# Reshaping a minibinder against a Thermus HxlR-type protein

A lone phenylalanine, set in a helix, is the most distinctive residue of this site on the HTH hxlR-type domain-containing protein from Thermus. The rest of the site spans helices, strands and loops and is rich in arginine and proline. All structures and binding effects described here were computed, and none has been tested experimentally.

Target sequence: MGLSKGARKVLKVLARRGASEVLWALGKGSARFSDLEAVLRLSPRTLAERLRELHLMGFVDRRAYAEVPPRVEYSLTPRGKRVLEFLMELDRVVETLEEVR

Starting binder, a helical minibinder of 91 residues: SDDDRENILIVAVFIMDFADALLAGDKKKAEKTRKELLKVVEYAIKKGLKKYEKELKELKKILEEAKGKPVSEVAHELGKVRRKLMKKFGQ

Predicted complex (target, then binder):
Amino acid sequence: MGLSKGARKVLKVLARRGASEVLWALGKGSARFSDLEAVLRLSPRTLAERLRELHLMGFVDRRAYAEVPPRVEYSLTPRGKRVLEFLMELDRVVETLEEVR
Amino acid sequence: SDDDRENILIVAVFIMDFADALLAGDKKKAEKTRKELLKVVEYAIKKGLKKYEKELKELKKILEEAKGKPVSEVAHELGKVRRKLMKKFGQ
Repeated sequence: MGLSKGARKVLKVLARRGASEVLWALGKGSARFSDLEAVLRLSPRTLAERLRELHLMGFVDRRAYAEVPPRVEYSLTPRGKRVLEFLMELDRVVETLEEVR
Repeated sequence: SDDDRENILIVAVFIMDFADALLAGDKKKAEKTRKELLKVVEYAIKKGLKKYEKELKELKKILEEAKGKPVSEVAHELGKVRRKLMKKFGQ
């Protein structure tokens, strides 16, 4: 027995370059694409792909405004926040392992 | 340059919103997103984004002619033009 198909799919998405970093960045609050570009070491194409994938998985919300000039904002959904909490717990487990000789 | 990239990303986002509304049968949301997408596309054309000019003009025509076509055909055309835009976006 192992992880559900859904959990395996989520893990595959989270393992892609930049996915966890995007979630971590959005954990600090909503952000525009350019804000995320400034703090992440990702090409614009990779960042756009990660944001789209996380949105389709239900972890990231996006709000586009047809103003002049147009803008888009990204934020974590409640489910996205729970996934981020999982990643943070994983990080704590790793930190504990490094403390144990 | 950064403004140009964000404009194209926003166009791609609105394409998805319009296509989703069409496929969901949500006529009110579909018409709202069609109008918003047209506004953003016209802004991008006026701004002179030459790298994307062909795709933006193609998209404008799709949006103007959408009323007279089956939903599945419009959604298919939207998907094709979105992929062309994102291919150029990554270059």

Every change was made in the binder, and each variant was compared with the incumbent, the best design up to that point.

## F14Y and V40I

Binder F14, in helix 1, lay against target A64, Y65 and A66, while V40, in helix 2, touched target A66 and P70. With tyrosine and isoleucine in their places, predicted binding was reduced. The variant could not be placed reliably on the target. Both changes added bulk near target A66, so crowding was plausible, though either could have been responsible.

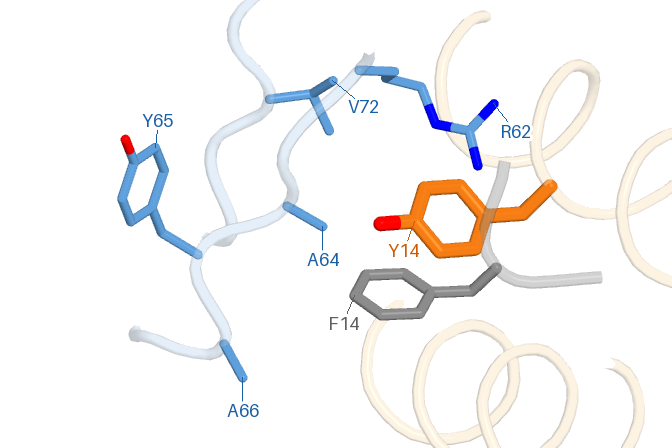
F14Y near target A64, Y65 and A66, with the old side chain in gray, the new one in orange and target residues in blue. The close-ups each come from a single predicted structure, whose polar contacts are dashed; the text follows the consensus of the predictions, so the two can differ.

## V13E and M86V

Binder V13, in helix 1, rested on target R62, and M86, in helix 4, grazed target A48. The modelled interface deteriorated when they became glutamate and valine, and no dependable binding arrangement emerged. Glutamate might seem a natural partner for R62, but binder D17 already paired with that arginine, and a second acid may have been a poor substitute for nonpolar packing. The effect of M86V could not be separated.

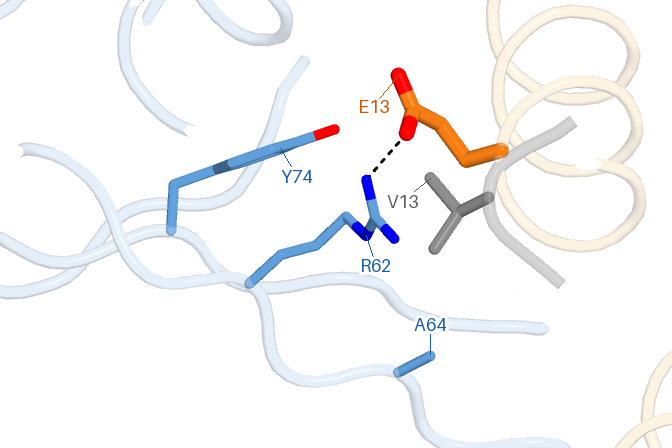
V13E beside target R62, A64 and Y74.

## E36K and E53K

Two binder glutamates became lysines: E36, which touched target A66 from helix 2, and E53, in helix 3, which had no persistent target contact. Predicted binding was reduced, and the pose became uncertain. Extra positive charge may have suited this arginine-rich site poorly.

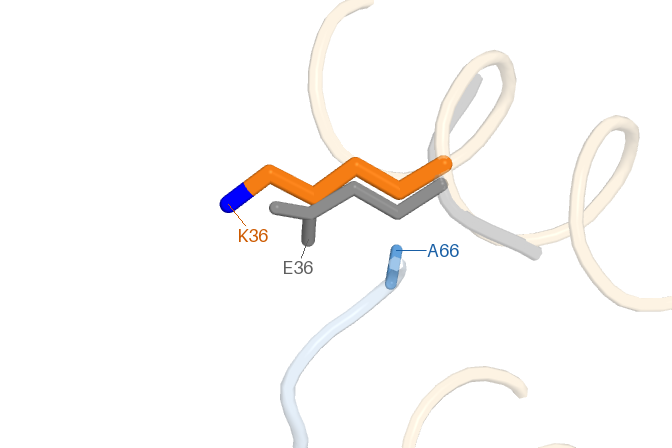
E36K next to target A66.

## E6Y and F14I

In helix 1, binder E6 formed a salt bridge with target R32, and F14 covered the target's A64 to A66 stretch. Substituting tyrosine and isoleucine greatly reduced predicted binding. No trustworthy pose remained to inspect, but the pair removed both a charge partner and a flat aromatic face, and either loss could have mattered.

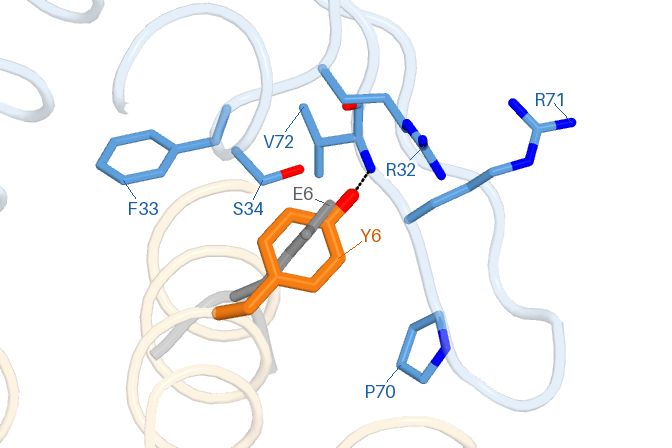
E6Y with target R32, F33 and S34.

## R5Q and F89W

Binder R5, in helix 1, paired with target E37 and leaned on P44, while F89, in helix 4, met target F33, P44 and R45. With glutamine and tryptophan there, predicted binding was essentially unchanged, and the starting design remained the incumbent. Q5 kept the P44 contact but lost the salt bridge. W89 kept the old contacts, reached target A48 and added a backbone hydrogen bond with R45. A gain may have offset a loss, or neither change mattered much.

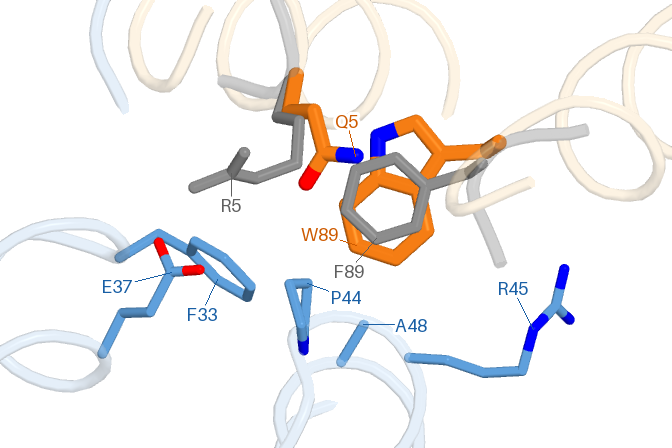
F89W and R5Q around target F33, E37, P44, R45 and A48.

## D20E and F89M

Binder D20, in helix 1, had no regular partner on the target, whereas F89 sat against target F33, P44 and R45. Changing them to glutamate and methionine improved the modelled interface, and both were carried forward. E20 only brushed target H55, M89 lay on P44 and R45, and binder V13 gained a contact with target V72. A flexible methionine may have let the binder settle differently, but these contacts did not establish which change helped.

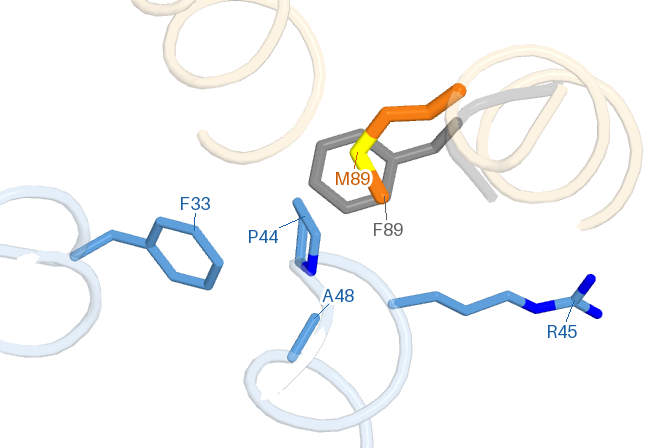
F89M among target F33, P44, R45 and A48.

## M86F and M89F

Two helix 4 methionines became phenylalanines. Binder M86 had skimmed target R45 and A48, and M89 had rested on P44 and R45. Predicted binding fell below the incumbent's. F86 now packed against target A48 and E49, and F89 against F33, P44, R45 and A48, but binder V13 lost target V72. The rigid rings may have gained local contact at the expense of helix 1's fit.

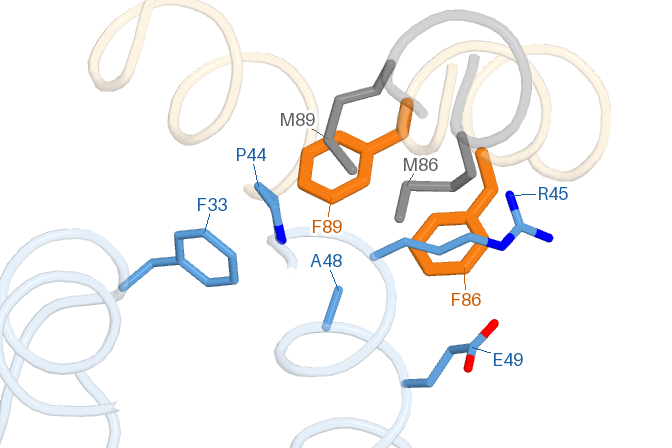
M89F and M86F facing target F33, P44, R45, A48 and E49.

## Y43R

Binder Y43, in helix 2, lay across the target loop of V68, P69 and P70. Arginine alone at this position made the modelled interface deteriorate sharply, leaving no credible pose. Aromatic rings stack well on prolines, and a flexible, charged side chain probably could not replace that surface.

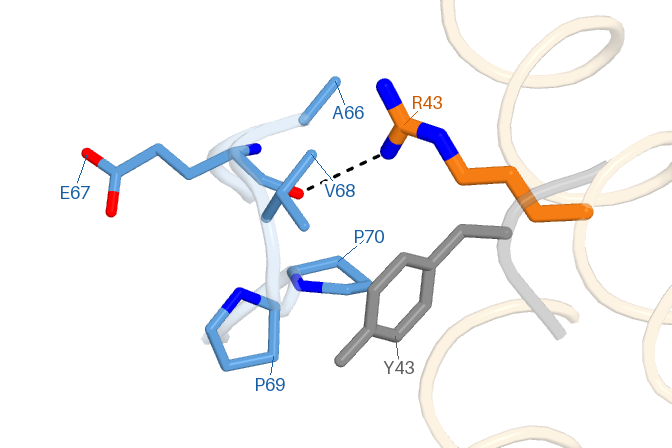
Y43R at the target loop containing V68, P69 and P70.

## V40T

Binder V40, nestled against target A66 and P70, became threonine. Predicted binding was greatly reduced, and the binder's placement was no longer well defined. Threonine has nearly the shape of valine, so the likely cost was putting a hydroxyl in place of a methyl between nonpolar neighbours.

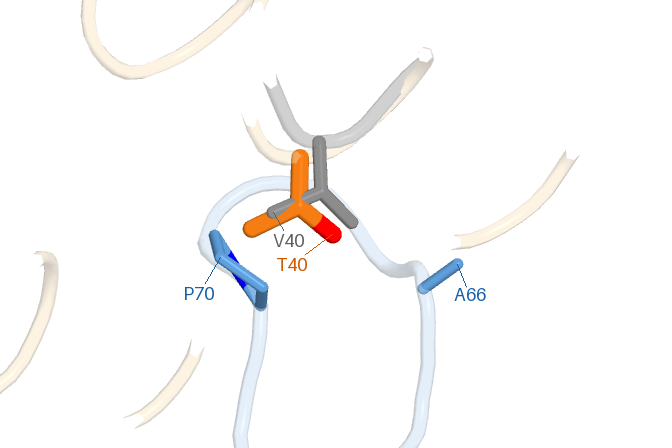
V40T beside target A66 and P70.

## R5F and E6Q

In the incumbent, binder R5 touched target P44, and E6 hydrogen-bonded to target S34. With phenylalanine and glutamine in their places, the modelled interface deteriorated severely, and no convincing pose was found. Predicted binding had held up without the arginine in the R5Q and F89W variant, so the new ring or the loss of E6's charge seemed the likelier cause.

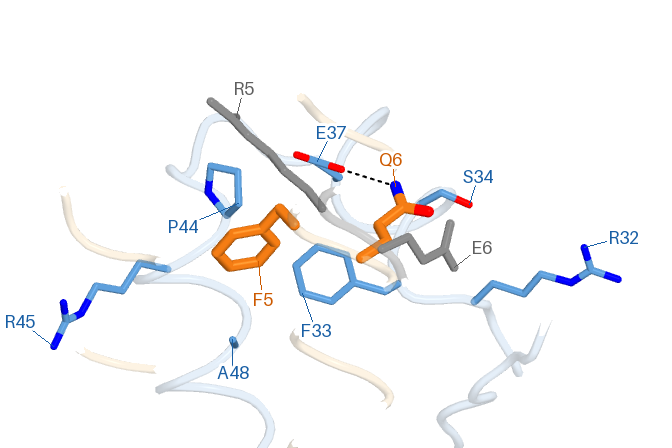
R5F and E6Q near target R32, S34, E37 and P44.

## F14A

This change trimmed binder F14, which covered target A64, Y65 and A66, to alanine. A large reduction in predicted binding followed, with no reliable pose. Because the change stood alone, it implicated this side chain directly: a methyl group presumably left most of that patch uncovered.

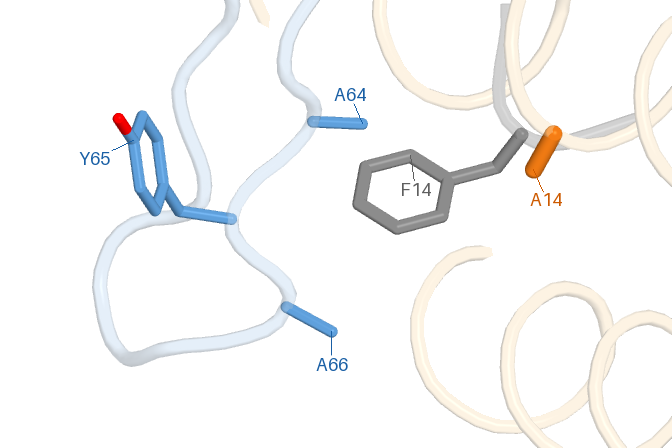
F14A opposite target A64, Y65 and A66.

## L9H

Binder L9, in helix 1, touched only target F33. Histidine here greatly improved predicted binding, and the variant became the incumbent. H9 kept F33, added packing against target A48 and Y74, and hydrogen-bonded to Y74. Nearby, binder R5 gained packing on target E37, and E6 fitted against S34 and bonded to its backbone, although M89 lost target R45. The compact imidazole probably suited this spot because it could both pack among aromatic rings and offer a polar partner to the tyrosine.

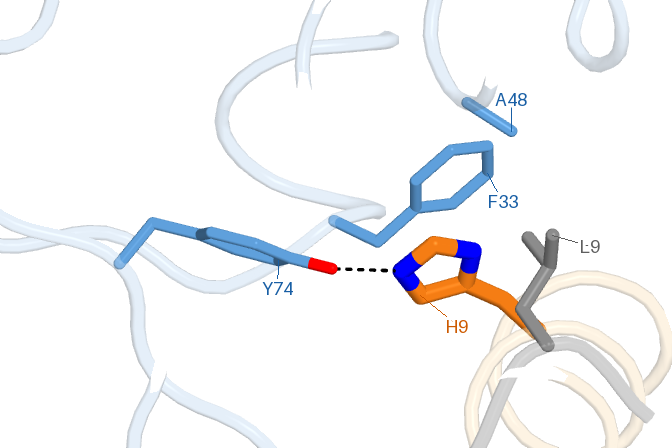
L9H among target F33, A48 and Y74.

## H9Y and I10Y

Binder H9 lay among target F33, A48 and Y74, while its neighbour I10 packed against target P70, R71 and V72. When both became tyrosine, the modelled interface deteriorated markedly and the pose was unresolved. Two larger rings may have overfilled the space or disrupted the hydrogen bond to Y74, but their individual effects were unknown.

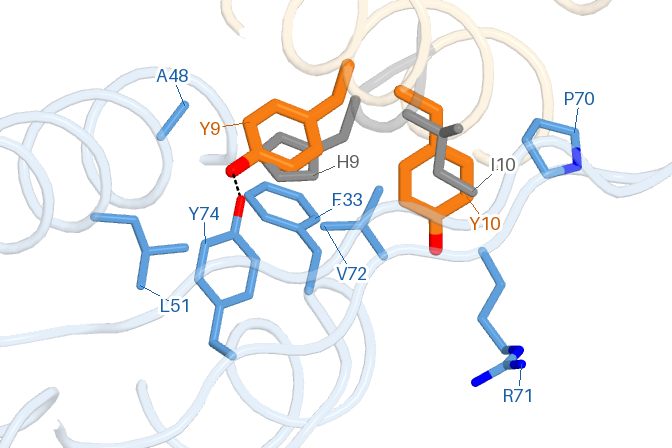
H9Y and I10Y with target F33, A48, P70, V72 and Y74.

## D2A and G90S

Binder D2, at the start of helix 1, sat near the similarly charged target E37, and G90, at the end of helix 4, made no lasting contact. With alanine and serine there, predicted binding was improved, and both changes were kept. A2 lightly touched target S34, and S90 hydrogen-bonded to the backbone of target R45. Relief of repulsion, the new bond or both could have explained the gain.

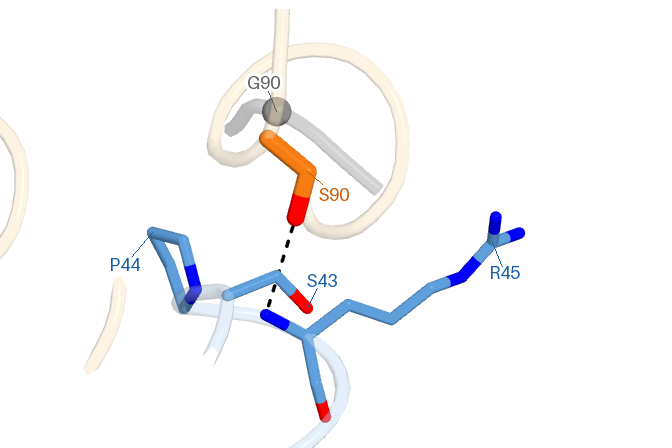
G90S near target S43, P44 and R45.

## E6F and Y43V

Binder E6 now hydrogen-bonded to the backbone of target F33 and S34 and to the S34 side chain, while Y43 covered target V68, P69 and P70. Phenylalanine and valine in their places sharply reduced predicted binding. F6 only grazed target P70, and V43 had no stable contact. Binder R5, H9 and V40 lost packing on target E37, Y74 and A66, respectively, though M89 and S90 gained it on R45. Removing a polar anchor and the loop's cover together apparently loosened much of the interface.

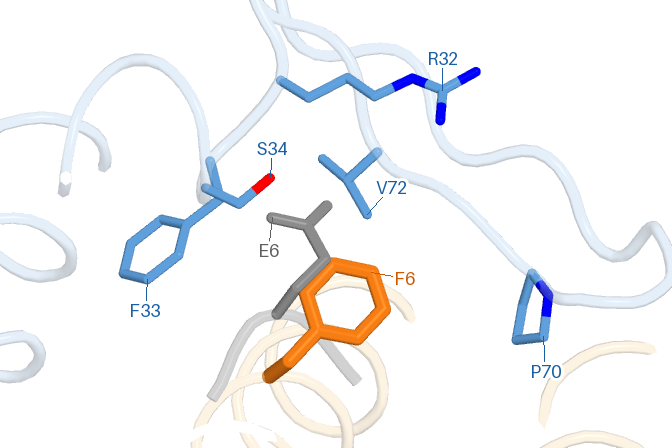
E6F near target R32, F33, S34 and P70.

## K87R

Binder K87, in helix 4 and only marginally in contact with target R45, became arginine. Predicted binding stayed about the same, so the incumbent stood. R87 found no consistent partner, as might be expected of a charge-preserving change at the periphery.

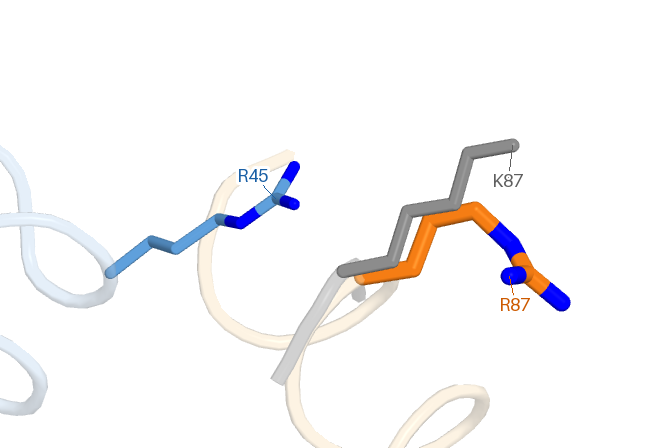
K87R near target R45.

## F14H and M16D

In helix 1, binder F14 spanned target A64 to A66, and M16 lay against target R52. The modelled interface deteriorated with histidine and aspartate. H14 retained only A66, D16 formed a salt bridge with R52, and binder E6 lost its bond to the target F33 backbone. The smaller, more polar ring probably covered its patch less well, and the new salt bridge did not rescue the pair.

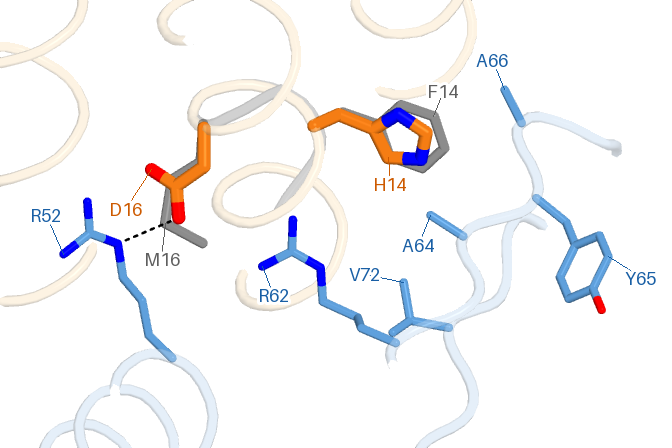
F14H and M16D with target R52, A64, Y65 and A66.

## What the predictions favor

The best design carried D2A, L9H, D20E, F89M and G90S. Its interface was modelled with confidence, and its predicted binding was greatly improved over the start.

Final binder sequence: SADDRENIHIVAVFIMDFAEALLAGDKKKAEKTRKELLKVVEYAIKKGLKKYEKELKELKKILEEAKGKPVSEVAHELGKVRRKLMKKMSQ

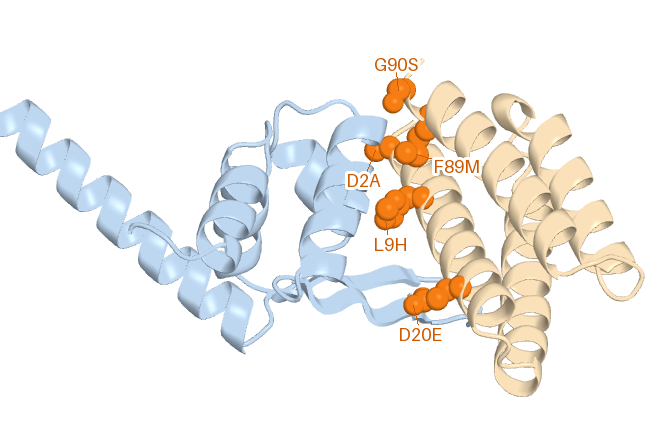
The final complex, with the target in pale blue, the binder in pale orange and side chains that differ from the start as orange spheres.

The predictions favor a binder anchored through helices 1 and 2. Single changes gave the firmest evidence: histidine at binder position 9 for target F33, A48 and Y74; phenylalanine at 14 for A64 to A66; nonpolar valine at 40 for A66 and P70; and tyrosine at 43 for the V68 to P70 loop.

Contacts and paired changes also support binder E6 bonding to target F33 and S34, aliphatic I10 and V13 against target V72, and M16 against target R52. Binder R5 and D17 supplied salt bridges to target E37 and R62, although D17 was never varied. At the edges, the models favor binder A2 with S90, and E20 with M89, each supported only as a pair.

The clearest things to avoid are a tiny side chain at binder position 14, a polar one at 40 and a positive charge in place of the ring at 43. More tentatively, avoid replacing E6, adding lysines, or crowding positions 9 and 10 or helix 4 with extra large rings. Additional contacts or a new salt bridge did not by themselves ensure better predicted binding.